# Side-chain replacements in a minibinder against a bacterial HNH domain-containing protein

Target sequence: MIYFEKSQPAPECLEQQKEKSQGDYKCEGVLEKLKADFKNKCYICEFKEPVTINVEHFRPHRGNKDLMFSWDNLFWSCSHCNNTKRDNFEDMIDCTDINEDIENRIKIIMLPFPKESVRIEALDERLSTNTTVELLNEVFNGTTKLKTIEASNLRNKVLREILEFQKCLLDYYEEGFEEDDKEYFLANIKRHLKKSSNFTSFKRGIIKENEAFKERFEQYFD

Starting binder sequence: MSEAEKQRLKAEITRLVAELLDARRRFGPDSPQVQAVRDQLLVLRLESQGFIGDVLEAAFAQARQ

In silico complex, binder last:
């Protein structure tokens, strides 16, 4: 998971709809602002441009109108992650709070062999870190029979993205030191490391695990 | 992963980088021979998951001397 900055001010329609008996939090401007703020990526799995999208309540509202219409509680998620989370993961790291330092609290690794899996490691002992790691394990590895297919499809998408990123790294080292094309190959790596990229935390994790990669590429994390 | 596994991966990556640059020189960068070596390197990099960057950079620097 990576940090996403929520734009301000909140859409005015949220206060207007909160005053109604049957108000809708998916009111004018909410979808557009969430899509832009989250770079059209699921905030949990980081899958870019998912076919189905949910406006998710980060804290379950349970009928509380203050939570239901709170701009700070509205997030952008895919259906798989939304259905996996539901109201079962209440003490998660808030990826929209810069002070949580989420990108340095969880390590996420795609393991292609012997069987493809995702390893998620807590980097501190805080409850919110452990709760977030538990959700990510259910999302990527599937802990129930009903989620096994969705998690497997997601792991295959991660694996393809990691393969493309590893190809870009090899291209940079093979071509980028000796030719004027250096800026072209570097630009490809920069694009993969952007917040708007697909599965960004996996690719940033590869960079952070290695001192030579850190020295060259960590500066391009936005 | 164990220190023995890390040393094995470092040695294999170092060898494959030398083979890659030799294949580029002998057969050209778009040759099937280069692609075969690139595929082996990509598999090892997937297995190692990021620890190999220092090895990769050092191997290319050494082979270009």

All structures here are computed models of the target with its binder, and the binding outcomes are predicted from them rather than measured.

## Round 1: R24L + F60L

R24L + F60L is expected to be a much weaker binder, so the starting design remains the current lead. Binder R24, in helix 1, forms salt bridges with target E174 and E175, while F60, in helix 3, rests against target L170, Y173 and E174. Leucine offers neither the charge nor the broad ring. The variant has no reliable modelled placement, so its contacts are unknown.

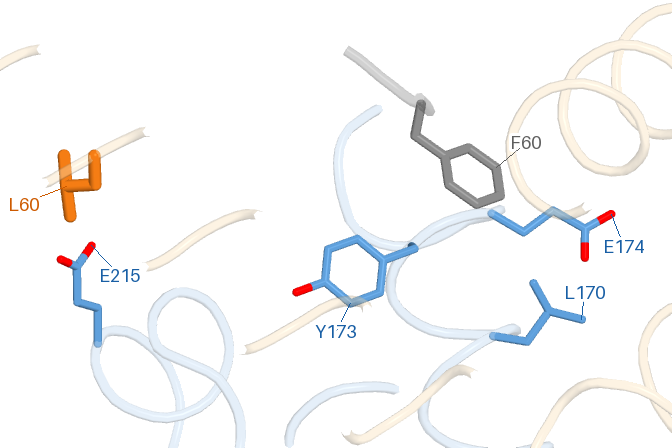
F60L, overlaid on the earlier pose, near target L170, Y173 and E174, with the old side chain gray, the new one orange and target residues blue. These views use one predicted model apiece and draw its polar contacts as dashes; the discussion ignores those that don't recur across predictions.

## Round 2: R38Q + F51E + E57D

With R38Q + F51E + E57D, a far weaker binder is expected, and the lead stands. Binder R38, in helix 2, pairs with target D171 and E174, and E57, in helix 3, with target R216. Glutamine removes one charge, aspartate shortens the reach of the other, and loop residue F51, which grazes target N210, turns acidic. Any could explain the uncertain docking.

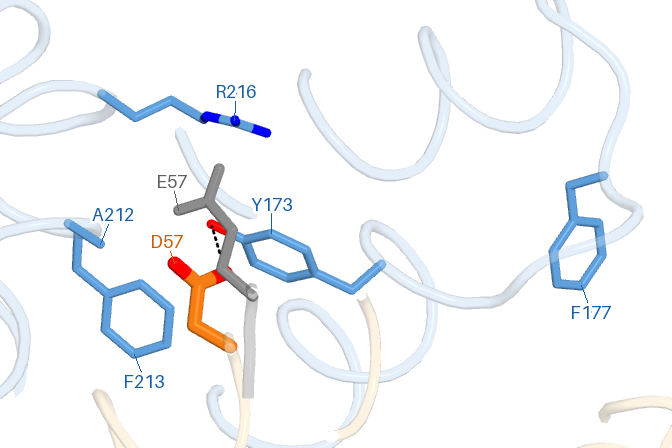
E57D beside target Y173, A212 and R216.

## Round 3: L42I + R64Y

L42I + R64Y is expected to be a much weaker binder and is dropped. Binder L42 nestles among target L163, Q166, K167 and L170, where isoleucine's branching may fit poorly. Tyrosine cannot reproduce binder R64's salt bridge to target E178. No dependable pose emerges to distinguish these effects.

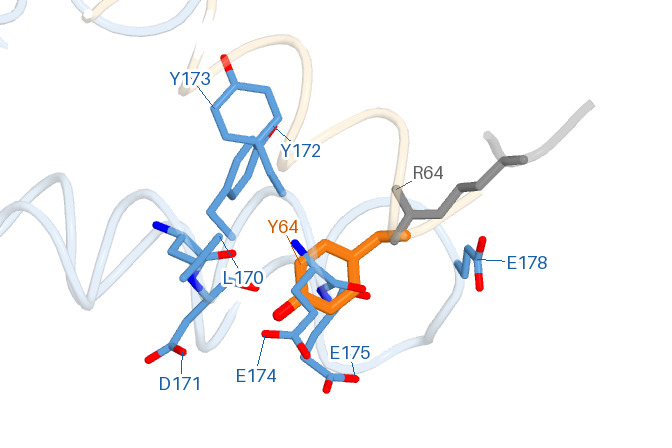
R64Y, overlaid on the earlier pose, near target Y173, E174 and E178.

## Round 4: R24L + R38M + Q49H

A far weaker binder is expected from R24L + R38M + Q49H, leaving the lead unchanged. Both arginines facing target D171, E174 and E175 become neutral, a plausible cause of the unresolved pose. Histidine may also disturb the hydrogen bond from binder loop residue Q49 to the target's M110 backbone.

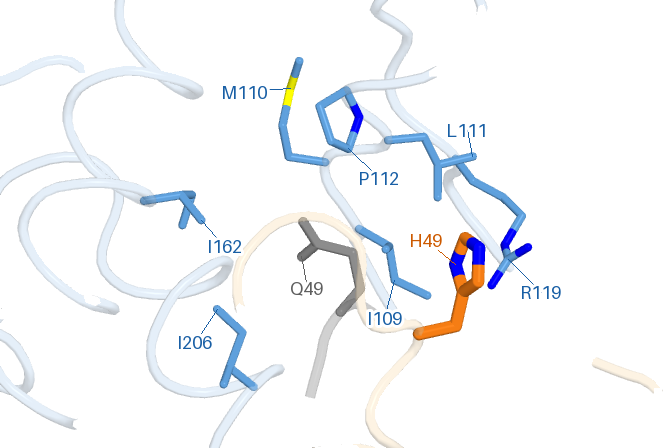
Q49H, overlaid on the earlier pose, near target I109 and M110.

## Round 5: L56K + E57D + F60R

L56K + E57D + F60R is set aside, as it is expected to be a much weaker binder. All three original helix 3 residues lie against target Y173. Putting charges in place of L56 and F60 probably spoils this nonpolar packing, although no trustworthy complex is available to confirm it.

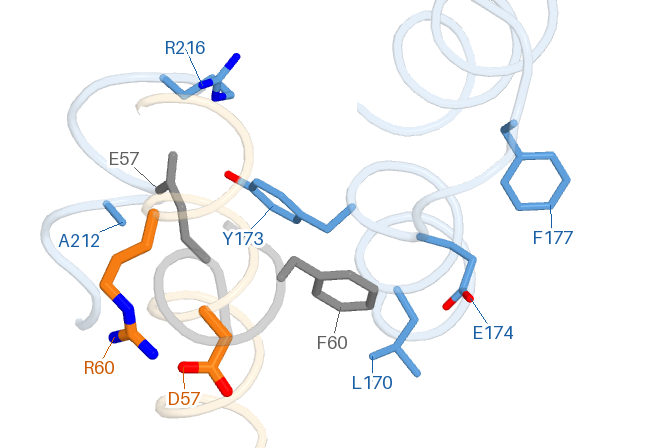
E57D and F60R near target L170, Y173, E174 and R216.

## Round 6: L20I + L42Y

For L20I + L42Y, the expectation is a far weaker binder, and neither replacement is kept. Binder L20 leans on target E174, and isoleucine alters its shape. Tyrosine may crowd the space that binder L42 fills between target L163 and L170. The variant's position remains uncertain.

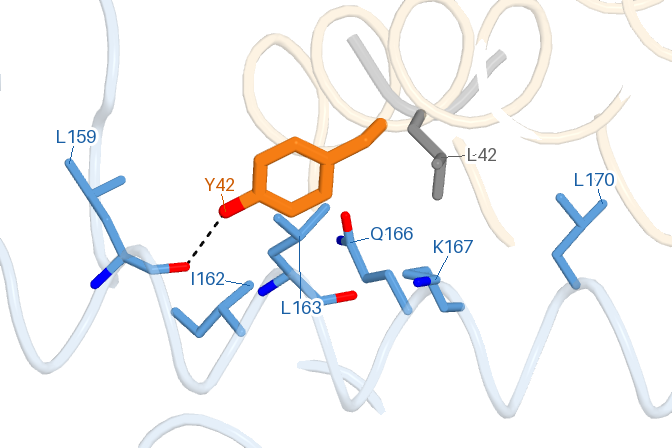
L42Y among target L163, Q166, K167 and L170.

## Round 7: L20M + L56I

L20M + L56I is expected to be a much weaker binder, and the lead holds. Both replacements preserve hydrophobic character, yet no convincing pose results. The original contacts, binder L20 with target E174 and L56 with target Y173, do not readily explain so large a change.

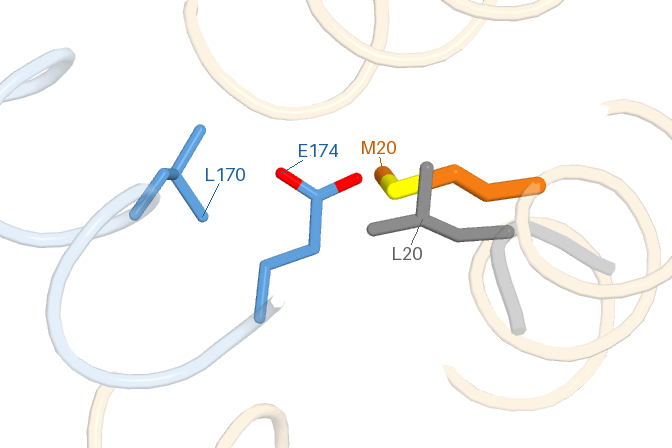
L20M near target L170 and E174.

## Round 8: R24L + L46I

R24L + L46I yields what is expected to be a far weaker binder, with no reliable pose, and is discarded. Binder R24's salt bridges become impossible, and isoleucine reshapes the helix 2 side chain touching target L163. R24L recurs in unfavorable variants but is never tested alone.

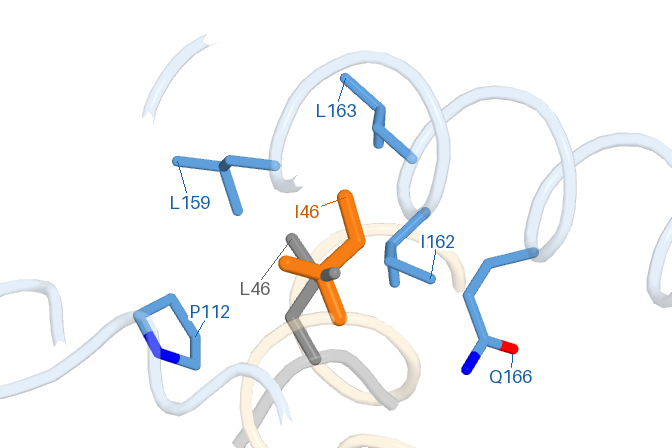
L46I, overlaid on the earlier pose, near target I162, L163 and Q166.

## Round 9: R38K + V43I + E57N

The R38K + V43I + E57N variant is expected to be a much weaker binder and goes no further. Lysine keeps the charge facing target D171 and E174 but lacks arginine's broad hydrogen-bonding group. Isoleucine adds bulk beside target F113, and asparagine cannot form a salt bridge with target R216. Without a dependable pose, the cause stays open.

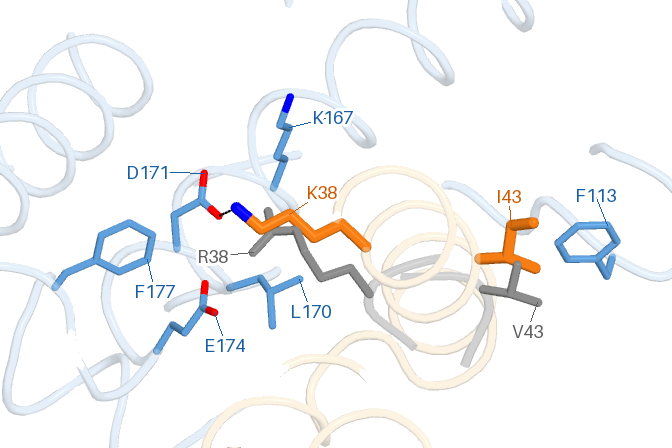
R38K and V43I near target F113, D171 and E174.

## Round 10: A18V + G50S + I52Y

A18V + G50S + I52Y is expected to be a much stronger binder and becomes the current lead. Binder I52 only brushes target N210, whereas Y52, at the start of helix 3, packs against target F213. Loop residue S50 lightly touches target E209, N210 and E211, and position 18 has no persistent target contact before or after.

Elsewhere, binder R45 gains contact with target I206 and L56 with target L170, while Q49 loses its hydrogen bond to target M110. The aromatic packing may help, but the three replacements cannot be credited separately.

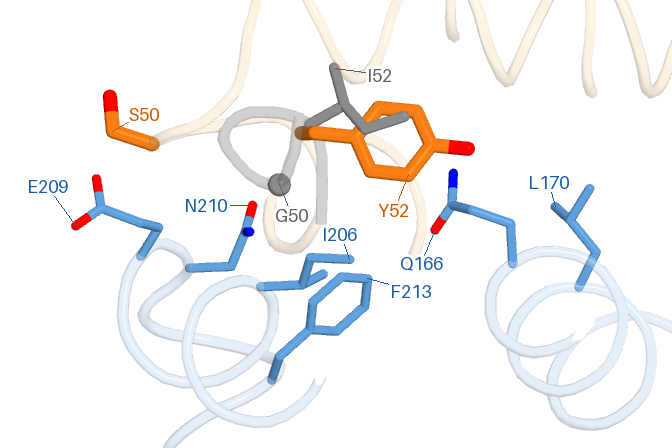
I52Y and G50S near target E209, N210 and F213.

## Round 11: L42M + Q49E

From L42M + Q49E, a far weaker binder is expected, so the round 10 design stays. In that lead, binder L42 touches target Q166, and the Q49 backbone hydrogen-bonds to target N210. Methionine adds flexibility, and glutamate might be repelled by target E209, but the docking is too uncertain to tell.

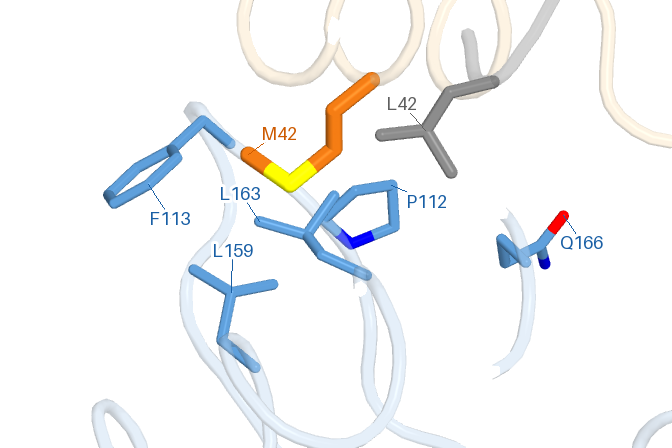
L42M near target L163 and Q166.

## Round 12: D30G + E57V

D30G + E57V is expected to be a stronger binder and takes over as the current lead. Binder E57's hydrogen bond to target Y173 and salt bridge to R216 give way to valine packing against target Y173, A212 and F213. That salt bridge therefore appears dispensable here. Loop position 30 makes no lasting target contact with either residue, though glycine could act through the binder's conformation.

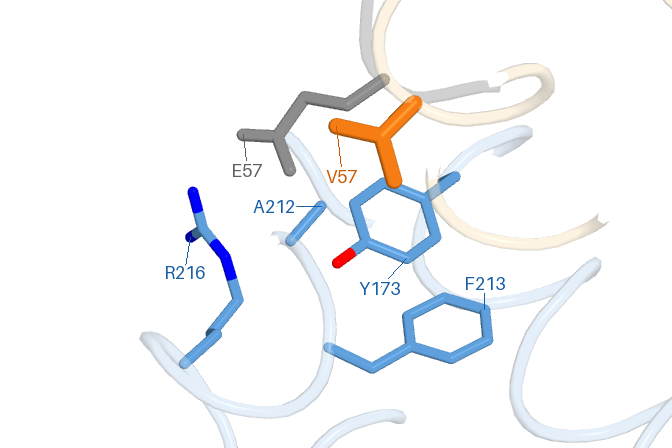
E57V beside target Y173, A212, F213 and R216.

## Round 13: R45A + V57E

With R45A + V57E, the design is expected to be a much stronger binder, and both replacements are carried forward. Binder A45 still packs against target Q166, as arginine did, and E57 recovers its bonds to target Y173 and R216. Binder L41 regains contact with target L170, and Q49 its hydrogen bond to the target's M110 backbone.

This design differs from the round 10 lead only by D30G and R45A, so the advance over that lead comes from one or both. Alanine favors helices, and its small size may let helix 2 settle more comfortably.

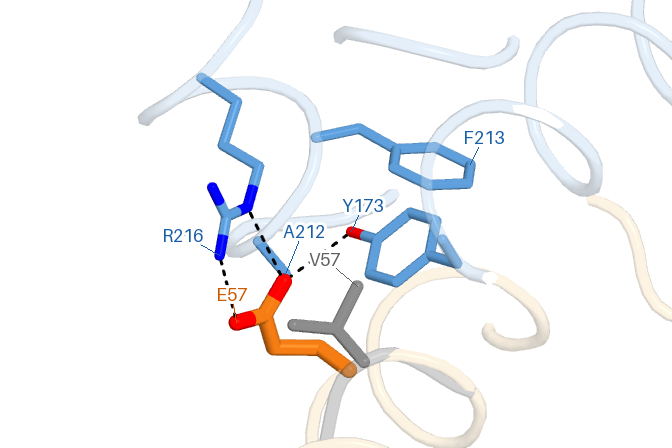
V57E beside target Y173, A212, F213 and R216.

## Round 14: D54N + E57L

D54N + E57L is expected to be a weaker binder and is not adopted. Binder N54 keeps aspartate's hydrogen bonds to the target's E211 and A212 backbone but loses its own backbone bond to target N210, as does binder Y52. L57 packs against target Y173 and A212 without glutamate's polar bonds. Since valine at 57 was compatible with a gain, the loosened grip on N210 may matter as well as the lost salt bridge.

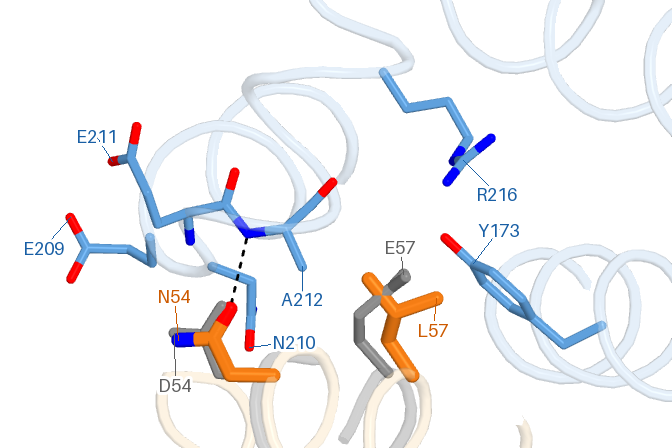
D54N and E57L near target Y173, N210, E211, A212 and R216.

## Round 15: R24Q + R38L + L41V

A much weaker binder is expected from R24Q + R38L + L41V, and the current lead is retained. Binder Q24 hydrogen-bonds to target E174, L38 packs against target K167 and L170, and V41 preserves the contact with L170. However, the arginine salt bridges to target D171, E174 and E175 disappear, suggesting that neutral contacts compensate poorly on this acidic surface.

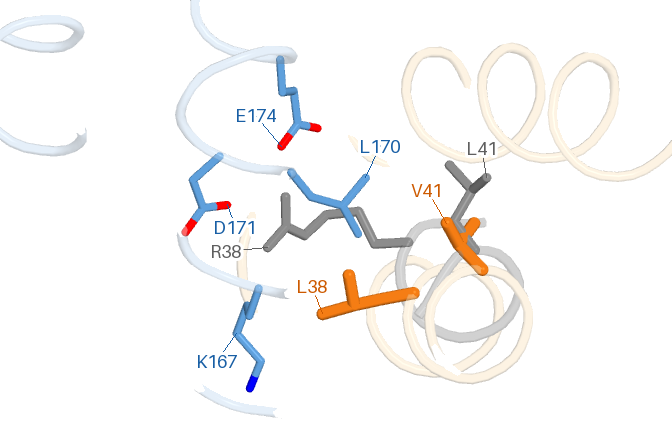
R38L and L41V near target K167, L170, D171 and E174.

## What this target wants from a binder

The best design comes from round 13. It carries A18V + D30G + R45A + G50S + I52Y and is expected to be a much stronger binder than the start.

Final binder sequence: MSEAEKQRLKAEITRLVVELLDARRRFGPGSPQVQAVRDQLLVLALESQSFYGDVLEAAFAQARQ

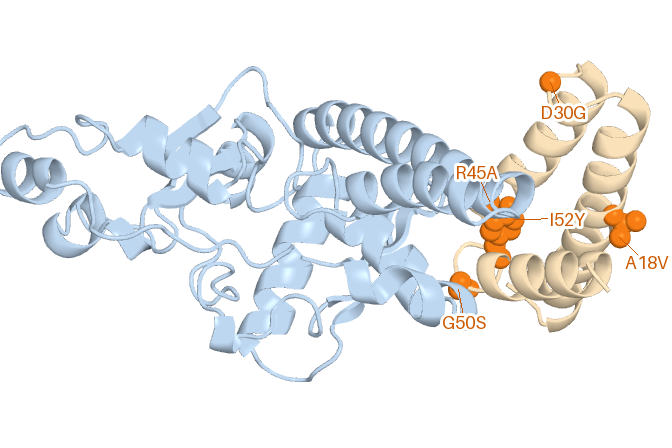
The final complex, with the target pale blue, the binder pale orange and side chains that differ from the start as orange spheres.

The predictions favor arginines at binder positions 24 and 38, facing target D171, E174 and E175. Beside them, they favor nonpolar packing along the target helix spanning L163 to E174, supplied by binder L20, L41, L42, L46, L56 and aromatic F60, with a small alanine at 45.

The favored design also holds the target's E209 to A212 segment through binder residues 49 to 54, largely by backbone hydrogen bonds to N210. It has serine at 50, tyrosine at 52 and aspartate at 54. Binder E57 reaches target Y173 and R216, although valine there also appears workable.

The predictions disfavor variants that neutralize those arginines, put charge at binder positions 56 and 60, or reshape the interface leucines at 20, 42, 46 and 56, even conservatively. Because replacements always come in groups, each single-position preference remains an inference.